The target was a DUF1488 domain-containing protein from Gammaproteobacteria. Its site combined a helical face, where hydrophobic side chains lay among polar ones, with a strand near the end of the chain.

Target sequence: MNQAILFNDDLHFNKQHDAWSFTGQVSGQKITIYFHSMQLKQLAEIDNYTKYDLEEITELWLEKNEPEDNEIHIEMR

Starting nanobody (VHH): EVQLVESGGGLVQPGGSLRLSCAASGFSFSFYRMSWVRQAPGKGLEWVADIVGTNGTTYYVDSVKGRFTISRDNAKKSLYLQMNSLRAEDTAVYYCARELLVKGIPDESDHRGQGTLVTVSS

Co-folded model of the target and the binder:
């Protein structure tokens, strides 16, 4: 199912989830996105190229999957 | 826009060596796992090797272990394949590929370059 998402500019590392995190809106609902990637966890900073890639990956994920409890957990190897 | 441009292919005798290069642009190169895939004449695509972006861990198909070395230079946004002890069965078009391996998304390489031809023949 395709779902349009509007991303907020709030990318940060979330220590509780051990993941880079940002938010967006899907159908008026605020959704929190967590990226679980060893490649990302090793980065001290996230540049704009990477930020846009994370958004694109989230859009691809939403084509095939649904958020659960207003959260998206993206597991990338 | 994502661009991957392979080079370094050519004609080489069995036992010889070649070094393939791939120039990447338009994306955060160091974030992505990158791979080399090949297509022999009349055959399907075969995964050859991949390399993880940030820690450099490498993986190889059994038929090339000990002969091929994948490497990357994240500062130059470049991927390499050093091919030694080449055999006739290594003849193929070699493609540089960006891998997207995400749980819940059916995965194939989401971008490949145009390929570079490697011919191993007497």
């Amino acid at each position: 199912m395709n779902q349009a998402i509007l991303f907020n500019d709030d990318l940060h590392f979330n220590k509780q989830h051990d993941a880079w995190s940002f938010t967006g809106q899907v159908s008026g609902q605020k959704i929190t996105i967590y990226f679980h990637s060893m490649q990302l966890k090793q980065l001290a900073e996230i540049d704009n190229y990477t930020k846009y890639d994370l958004e694109e990956i989230t859009e691809l994920w939403l084509e095939k999957n649904e958020p659960e409890d207003n959260e998206i957990h993206i597991e990338m190897r | 826009e994502v661009q991957l441009v392979e080079s370094g292919g050519g004609l080489v005798q069995p036992g010889g060596s070649l070094r393939l290069s791939c120039a990447a642009s338009g994306f955060s190169f160091s974030f992505y796992r990158m791979s080399w895939v090949r297509q022999a004449p009349g055959k399907g695509l075969e995964w050859v090797a991949d390399i993880v972006g940030t820690n450099g861990t490498t993986y190889y198909v059994d038929s090339v272990k000990g002969r091929f070395t994948i490497s990357r230079d994240n500062a130059k946004k470049s991927l390499y394949l050093q091919m030694n002890s080449l055999r006739a069965e290594d003849t193929a078009v070699y493609y540089c590929a960006r891998e997207l391996l995400v749980k819940g998304i059916p995965d194939e390489s989401d971008h490949r370059g145009q390929g570079t031809l490697v011919t191993v023949s007497s």

All structures and binding outcomes described here were computed, and none was measured. Residues are numbered sequentially along each chain, without an antibody numbering scheme.

In the starting design, which served as the first lead, the binder's CDR1 lay against the target's helices around Thr50 and Asp53, and CDR2 met Gln39 and Gln42. CDR3 paired with the target's backbone at Glu75 and Arg77 and reached across to Leu60 and Trp61.

## Mutant 1: F27L, R33S, G53A

Combining F27L and R33S in CDR1 with G53A in CDR2 was expected to reduce affinity. The original residues had only grazed the target's Asp53, Arg77 and Gln39, respectively. The mutant could not be placed reliably on the target, and no single substitution could be blamed.

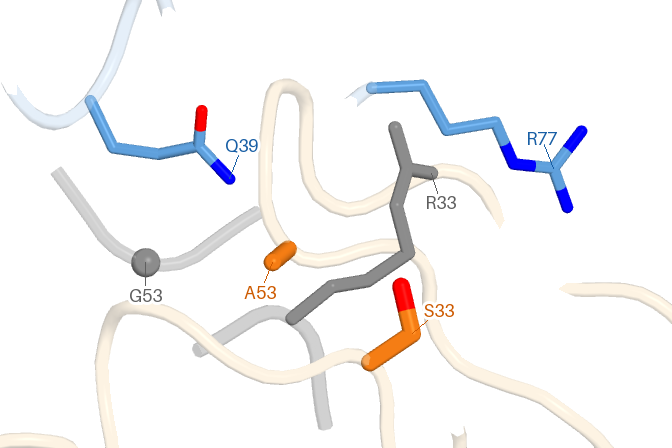
R33S and G53A are shown near target Gln39 and Arg77, with old side chains gray, new ones orange and target residues blue. The close-ups each come from a single predicted structure, whose polar contacts are dashed; some don't hold up in repeat predictions, and the text doesn't count them.

## Mutant 2: F31Y

F31Y in CDR1 scored below the current lead. Phe31 had rested against the target's Leu40, Leu54, Ile57 and Met76, whereas the mutant had no dependable pose. Tyrosine adds a hydroxyl, which may have been hard to accommodate among these nonpolar side chains.

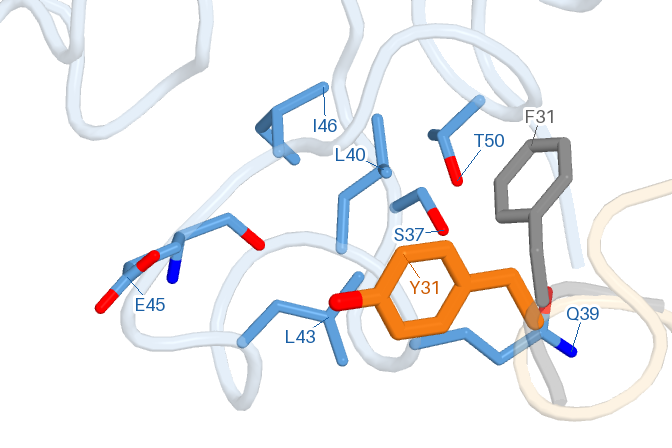
F31Y is overlaid on the earlier pose near target Gln39, Leu40, Leu43 and Thr50.

## Mutant 3: F31M, L101V, G104A

F31M in CDR1, with L101V and G104A in CDR3, underperformed in silico. Besides replacing the ring at position 31, it altered two residues whose backbones had hydrogen-bonded to the target: Leu101 to Arg77 and Gly104 to Asn65. Branching or an added methyl might have strained CDR3, but the binding mode was uncertain and the effects inseparable.

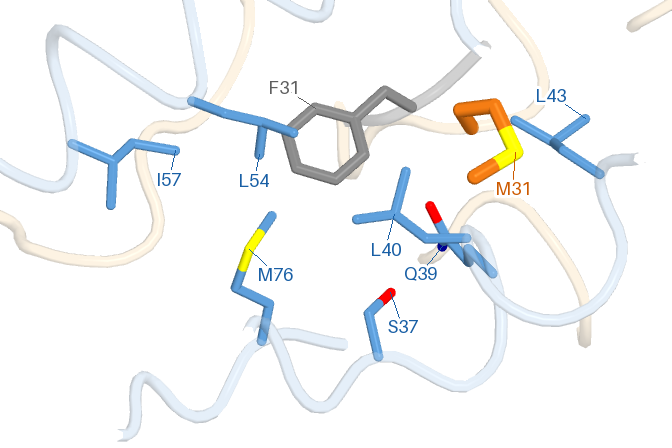
F31M is shown with target Leu40, Leu54, Ile57 and Met76.

## Mutant 4: I105V

The CDR3 substitution I105V was computed to be unfavorable. Ile105 had nestled against the target's Leu60 and Trp61. Valine is one carbon smaller and perhaps could not reach this hydrophobic patch as well, although no trustworthy pose was available to show it.

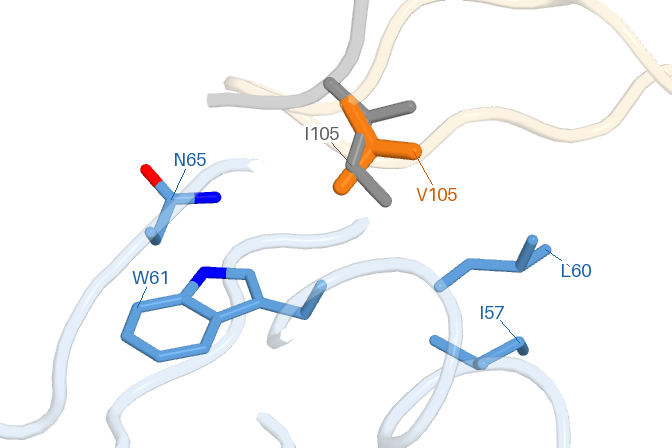
I105V appears beside target Ile57, Leu60, Trp61 and Asn65.

## Mutant 5: N55K

With N55K in CDR2, predicted affinity fell. Asn55 had only brushed the target's Gln42, and the placement of the longer, positively charged lysine was unresolved. So faint a contact did not explain the loss.

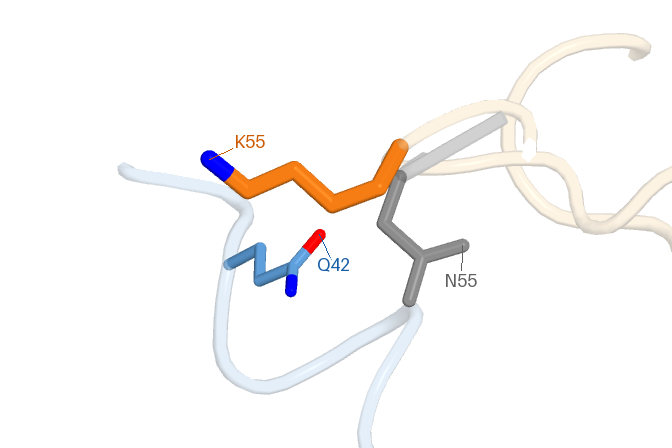
N55K is superimposed on the earlier pose beside target Gln42.

## Mutant 6: G53Y, K103L, P106Y

A mutant carrying G53Y in CDR2 and K103L and P106Y in CDR3 scored below the current lead. Gly53 had skimmed the target's Gln39, Lys103 had made a salt bridge and a backbone hydrogen bond with Glu75, and Pro106 had leaned on Lys64. No clear pose emerged. Two bulky rings in place of glycine and proline could have reshaped the loops, though neither was tested alone.

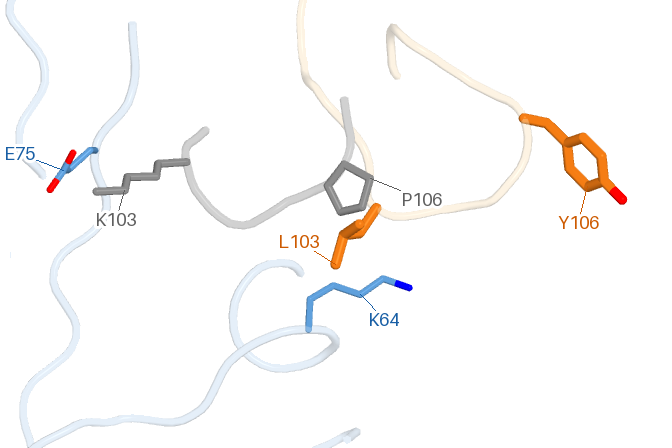
K103L and P106Y are laid onto the earlier pose near target Lys64 and Glu75.

## Mutant 7: K103E

K103E in CDR3 scored about level with the current lead and was not kept. Glu103 lost the salt bridge to the target's Glu75 but retained the packing and the backbone-to-backbone hydrogen bond. Tolerance of a charge reversal suggested that the backbone pairing mattered more than the charge.

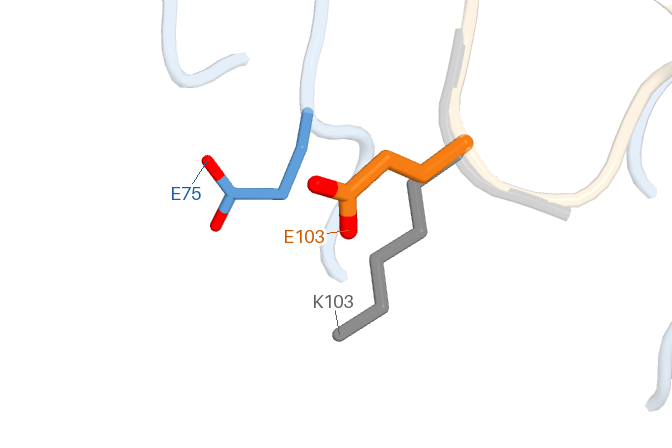
K103E is shown next to target Glu75.

## Mutant 8: R33M

R33M in CDR1 was expected to reduce affinity. Arg33 had made marginal contact with the target's Arg77, and methionine could not be positioned with confidence. Removing a positive charge near another was apparently not enough to help.

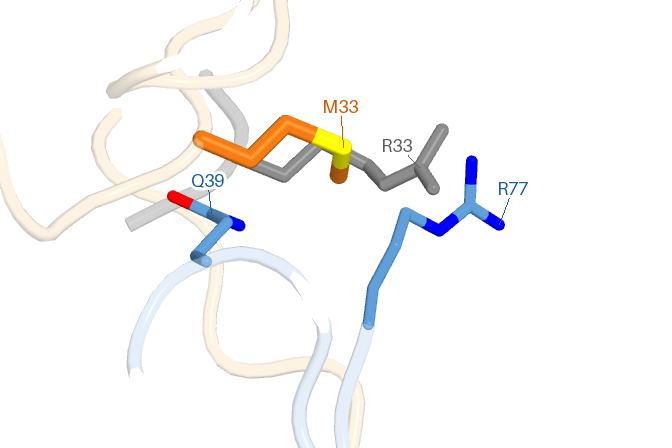
R33M is drawn with target Gln39 and Arg77.

## Mutant 9: S28F

In CDR1, S28F underperformed in silico. Ser28 had fitted against the target's Tyr49 and Thr50, hydrogen-bonding to Thr50 and, through its backbone, to Asp53. The mutant's pose was uncertain, but a large ring plausibly crowded this close approach to the helix.

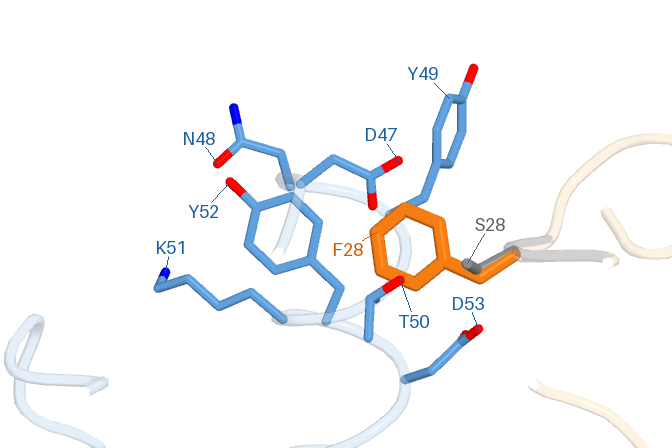
S28F is overlaid on the earlier pose near target Tyr49, Thr50 and Asp53.

## Mutant 10: F27L, N55D, K103I

Together, F27L, N55D and K103I, one in each CDR, were computed to be unfavorable. Phe27 and Asn55 had lightly touched the target's Asp53 and Gln42, while Lys103 had paired with Glu75. Without a credible model of the new complex, the loss could not be apportioned.

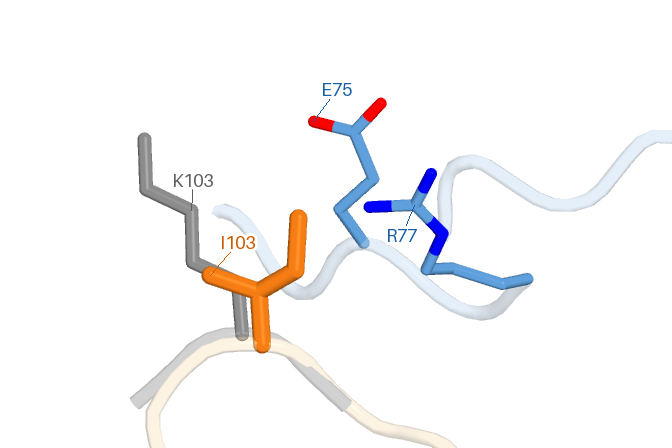
K103I appears with target Glu75 and Arg77.

## Mutant 11: Y32G

Y32G in CDR1 scored below the current lead. The tyrosine had covered the target's Asp53 and Met76, and no convincing pose was found without it. Glycine probably left that surface unfilled and may also have loosened the loop.

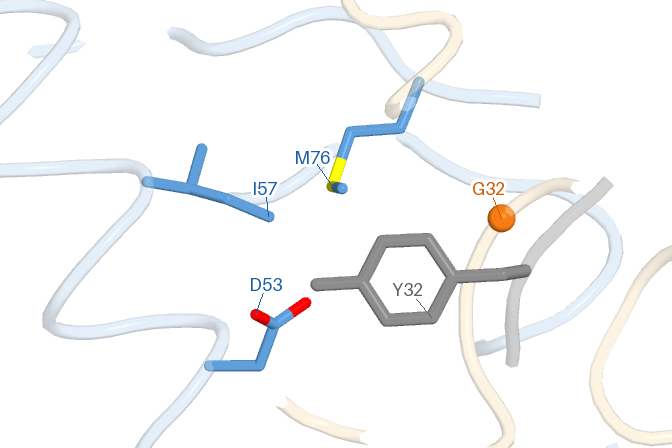
Y32G is shown with target Asp53, Ile57 and Met76.

## Mutant 12: G104K

Affinity was expected to drop with G104K in CDR3. The backbone of Gly104 had hydrogen-bonded to the target's Asn65, while the lysine's contacts remained undetermined. Glycine allows tight turns and close approaches, either of which a long side chain might have hindered.

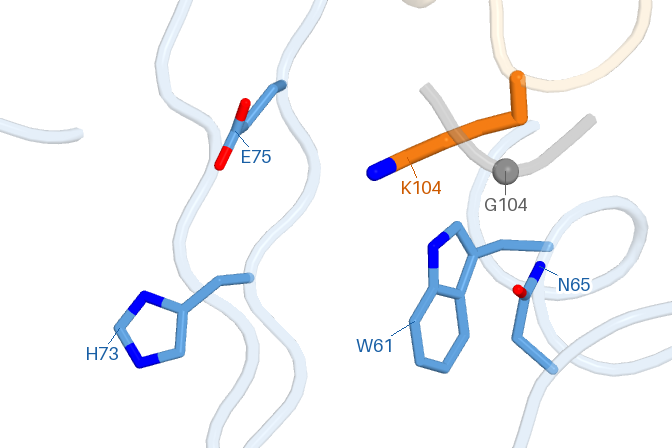
G104K is set onto the earlier pose among target Trp61, Asn65, His73 and Glu75.

## Mutant 13: F27L

On its own, F27L underperformed in silico and gave no reliable pose. Phe27 had scarcely met the target's Asp53, so its ring may instead have supported the shape of CDR1. This substitution could therefore have contributed to the results of mutants 1 and 10.

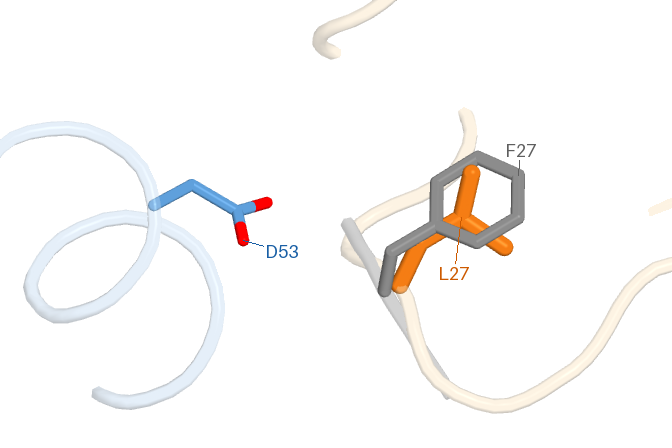
F27L is superimposed on the earlier pose beside target Asp53.

## Mutant 14: N55G

N55G in CDR2 was computed to be unfavorable, and its binding mode was unclear. The glancing contact of Asn55 with the target's Gln42 again offered little explanation. Since both lysine and glycine fared worse, asparagine may have helped organize the loop.

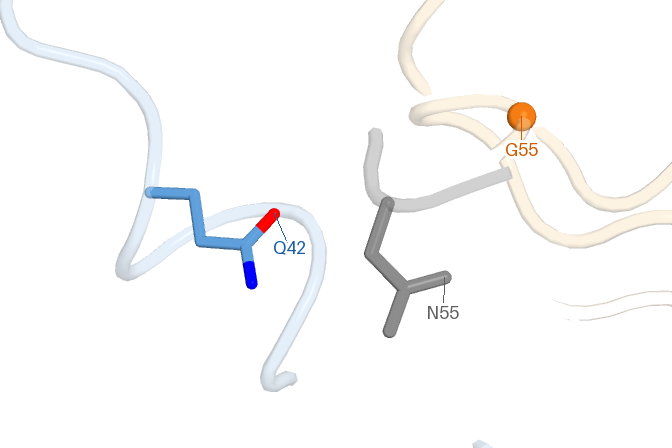
N55G is laid onto the earlier pose near target Gln42.

## Mutant 15: F31D

F31D in CDR1 scored below the current lead. It put a short, charged side chain where phenylalanine had met the target's Leu40, Leu54, Ile57 and Met76. The new contacts could not be established, but stripping water from a carboxylate in such surroundings would likely be costly.

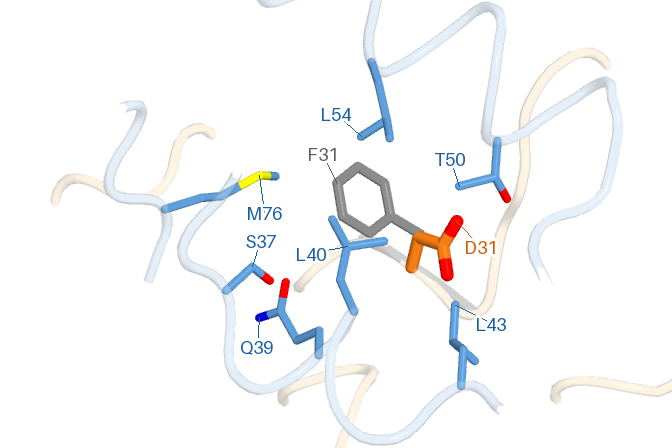
F31D is overlaid on the earlier pose near target Leu40, Thr50, Leu54 and Met76.

## Mutant 16: F31I

F31I in CDR1 was expected to enhance affinity, and this mutant became the current lead. Ile31 packed against the target's Thr50 in place of the ring's contacts with Leu40, Leu54, Ile57 and Met76, so contacts alone did not explain the gain. A compact, branched, nonpolar side chain may have seated the loop better. That would fit the losses with tyrosine and aspartate, and with flexible methionine, although the last was tried only in combination.

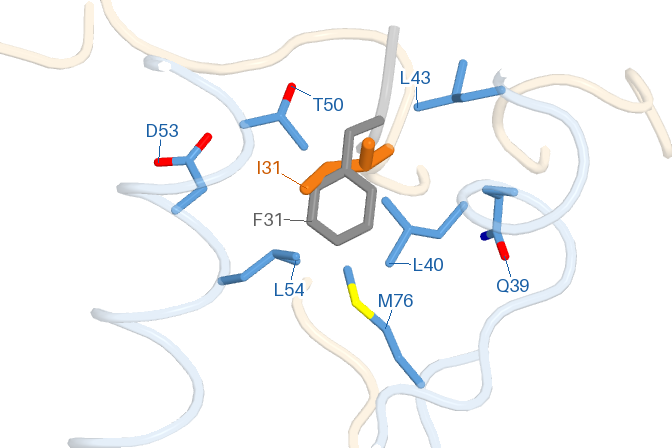
F31I is shown among target Leu40, Thr50, Leu54 and Met76.

## Mutant 17: R33T

Added to F31I, the CDR1 substitution R33T outperformed the current lead in silico and was carried forward. Where arginine had hardly reached the target's Arg77, Thr33 hydrogen-bonded to its backbone, although the binder's Leu100 lost contact with target Ile57. The hydroxyl probably supplied what methionine could not. Serine has one too, but was tested only alongside G53A and the unfavorable F27L.

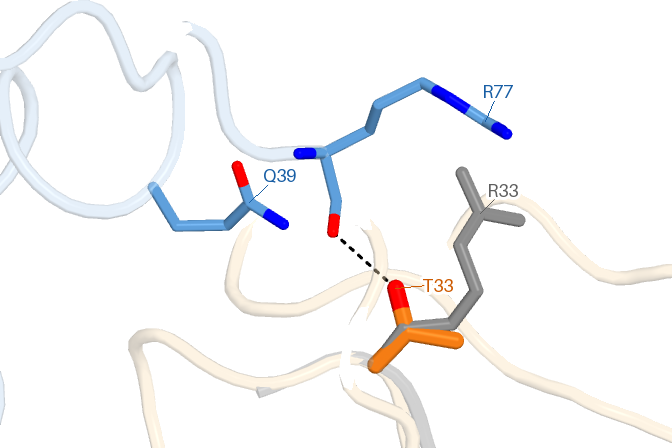
R33T appears beside target Gln39 and Arg77.

## Mutant 18: S28G, V52D, T54I

S28G in CDR1, with V52D and T54I in CDR2, scored above the current lead, and all three were kept. Gly28 gave up serine's packing and hydrogen bond with the target's Thr50 but preserved the backbone bond to Asp53. Asp52 only grazed the target's Gln39, against which valine had packed. Ile54 exchanged threonine's hydrogen bond to target Gln42 for packing against both Gln39 and Gln42.

Glutamine's methylene groups can support a nonpolar neighbor, which may have favored isoleucine. However, no mutant isolated any of these substitutions, so the gain belonged to the set.

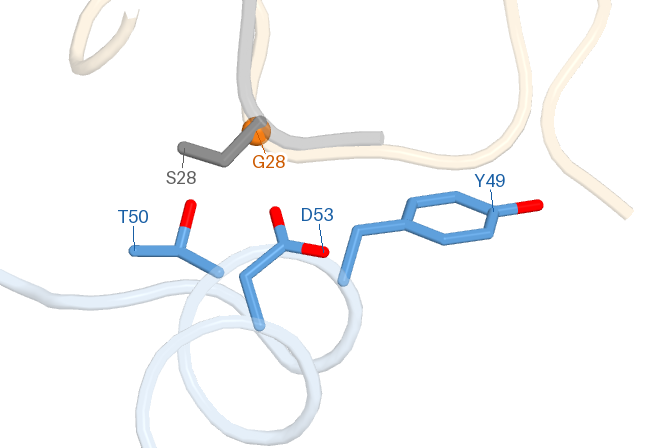
S28G is drawn with target Tyr49, Thr50 and Asp53.

## Mutant 19: V102G

V102G in CDR3 was computed to be strongly unfavorable against the current lead and was dropped. Val102 had packed against the target's Ile57 and Met76, bridging helix and strand. The mutant had no well-defined pose; glycine probably removed that hydrophobic bridge and slackened the segment that paired with the target's backbone.

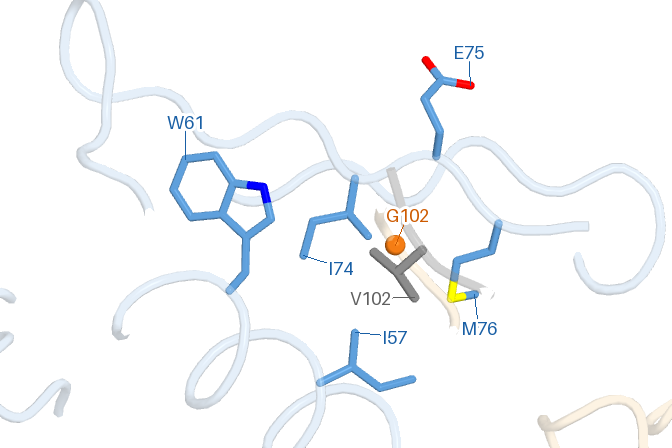
V102G is shown with target Ile57, Trp61, Ile74, Glu75 and Met76.

## The final design

Mutant 18 was the best overall, carrying S28G, F31I, R33T, V52D and T54I. It scored far above the starting design, and its interface was predicted with confidence.

Final sequence: EVQLVESGGGLVQPGGSLRLSCAASGFGFSIYTMSWVRQAPGKGLEWVADIDGINGTTYYVDSVKGRFTISRDNAKKSLYLQMNSLRAEDTAVYYCARELLVKGIPDESDHRGQGTLVTVSS

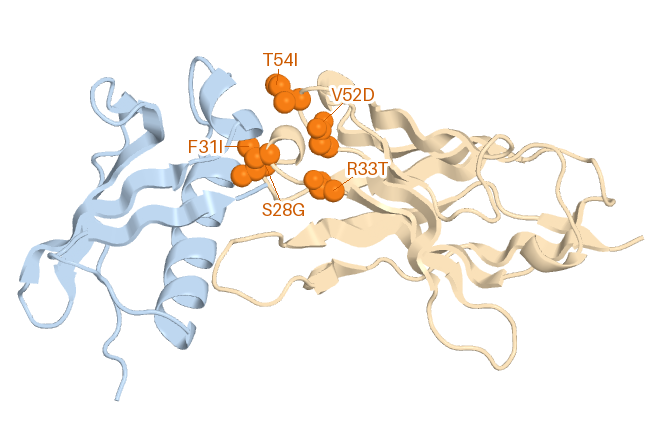
The whole final complex is shown with the target pale blue, the binder pale orange and side chains that differ from the start as orange spheres.

## What the target wants from a binder

The predictions favored a CDR3 that paired its backbone with the target, through Leu101 to Arg77, Lys103 to Glu75 and Gly104 to Asn65. Hydrophobic side chains accompanied this pairing: Val102 on target Ile57 and Met76, Ile105 on Leu60 and Trp61, and Leu100, back on Ile57 in the final model. Positive charge at binder position 103 appeared dispensable, and the final salt bridge joined the binder's Asp107 to target Arg77.

In CDR1, they favored a small residue at 28 with its backbone bonded to target Asp53, isoleucine at 31 against Leu40 and Thr50, and tyrosine at 32 over Asp53 and Met76. Threonine was preferred at 33, although its hydrogen bond was not among the final contacts. CDR2 contributed Ile54 against target Gln39 and Gln42, a choice supported only in combination.

The predictions argued against bulk at binder positions 28 and 104, polar groups at 31, and replacing Phe27 or Asn55 merely because they made little contact. They also disfavored trimming the binder's Tyr32, Ile105 and, most strongly, Val102.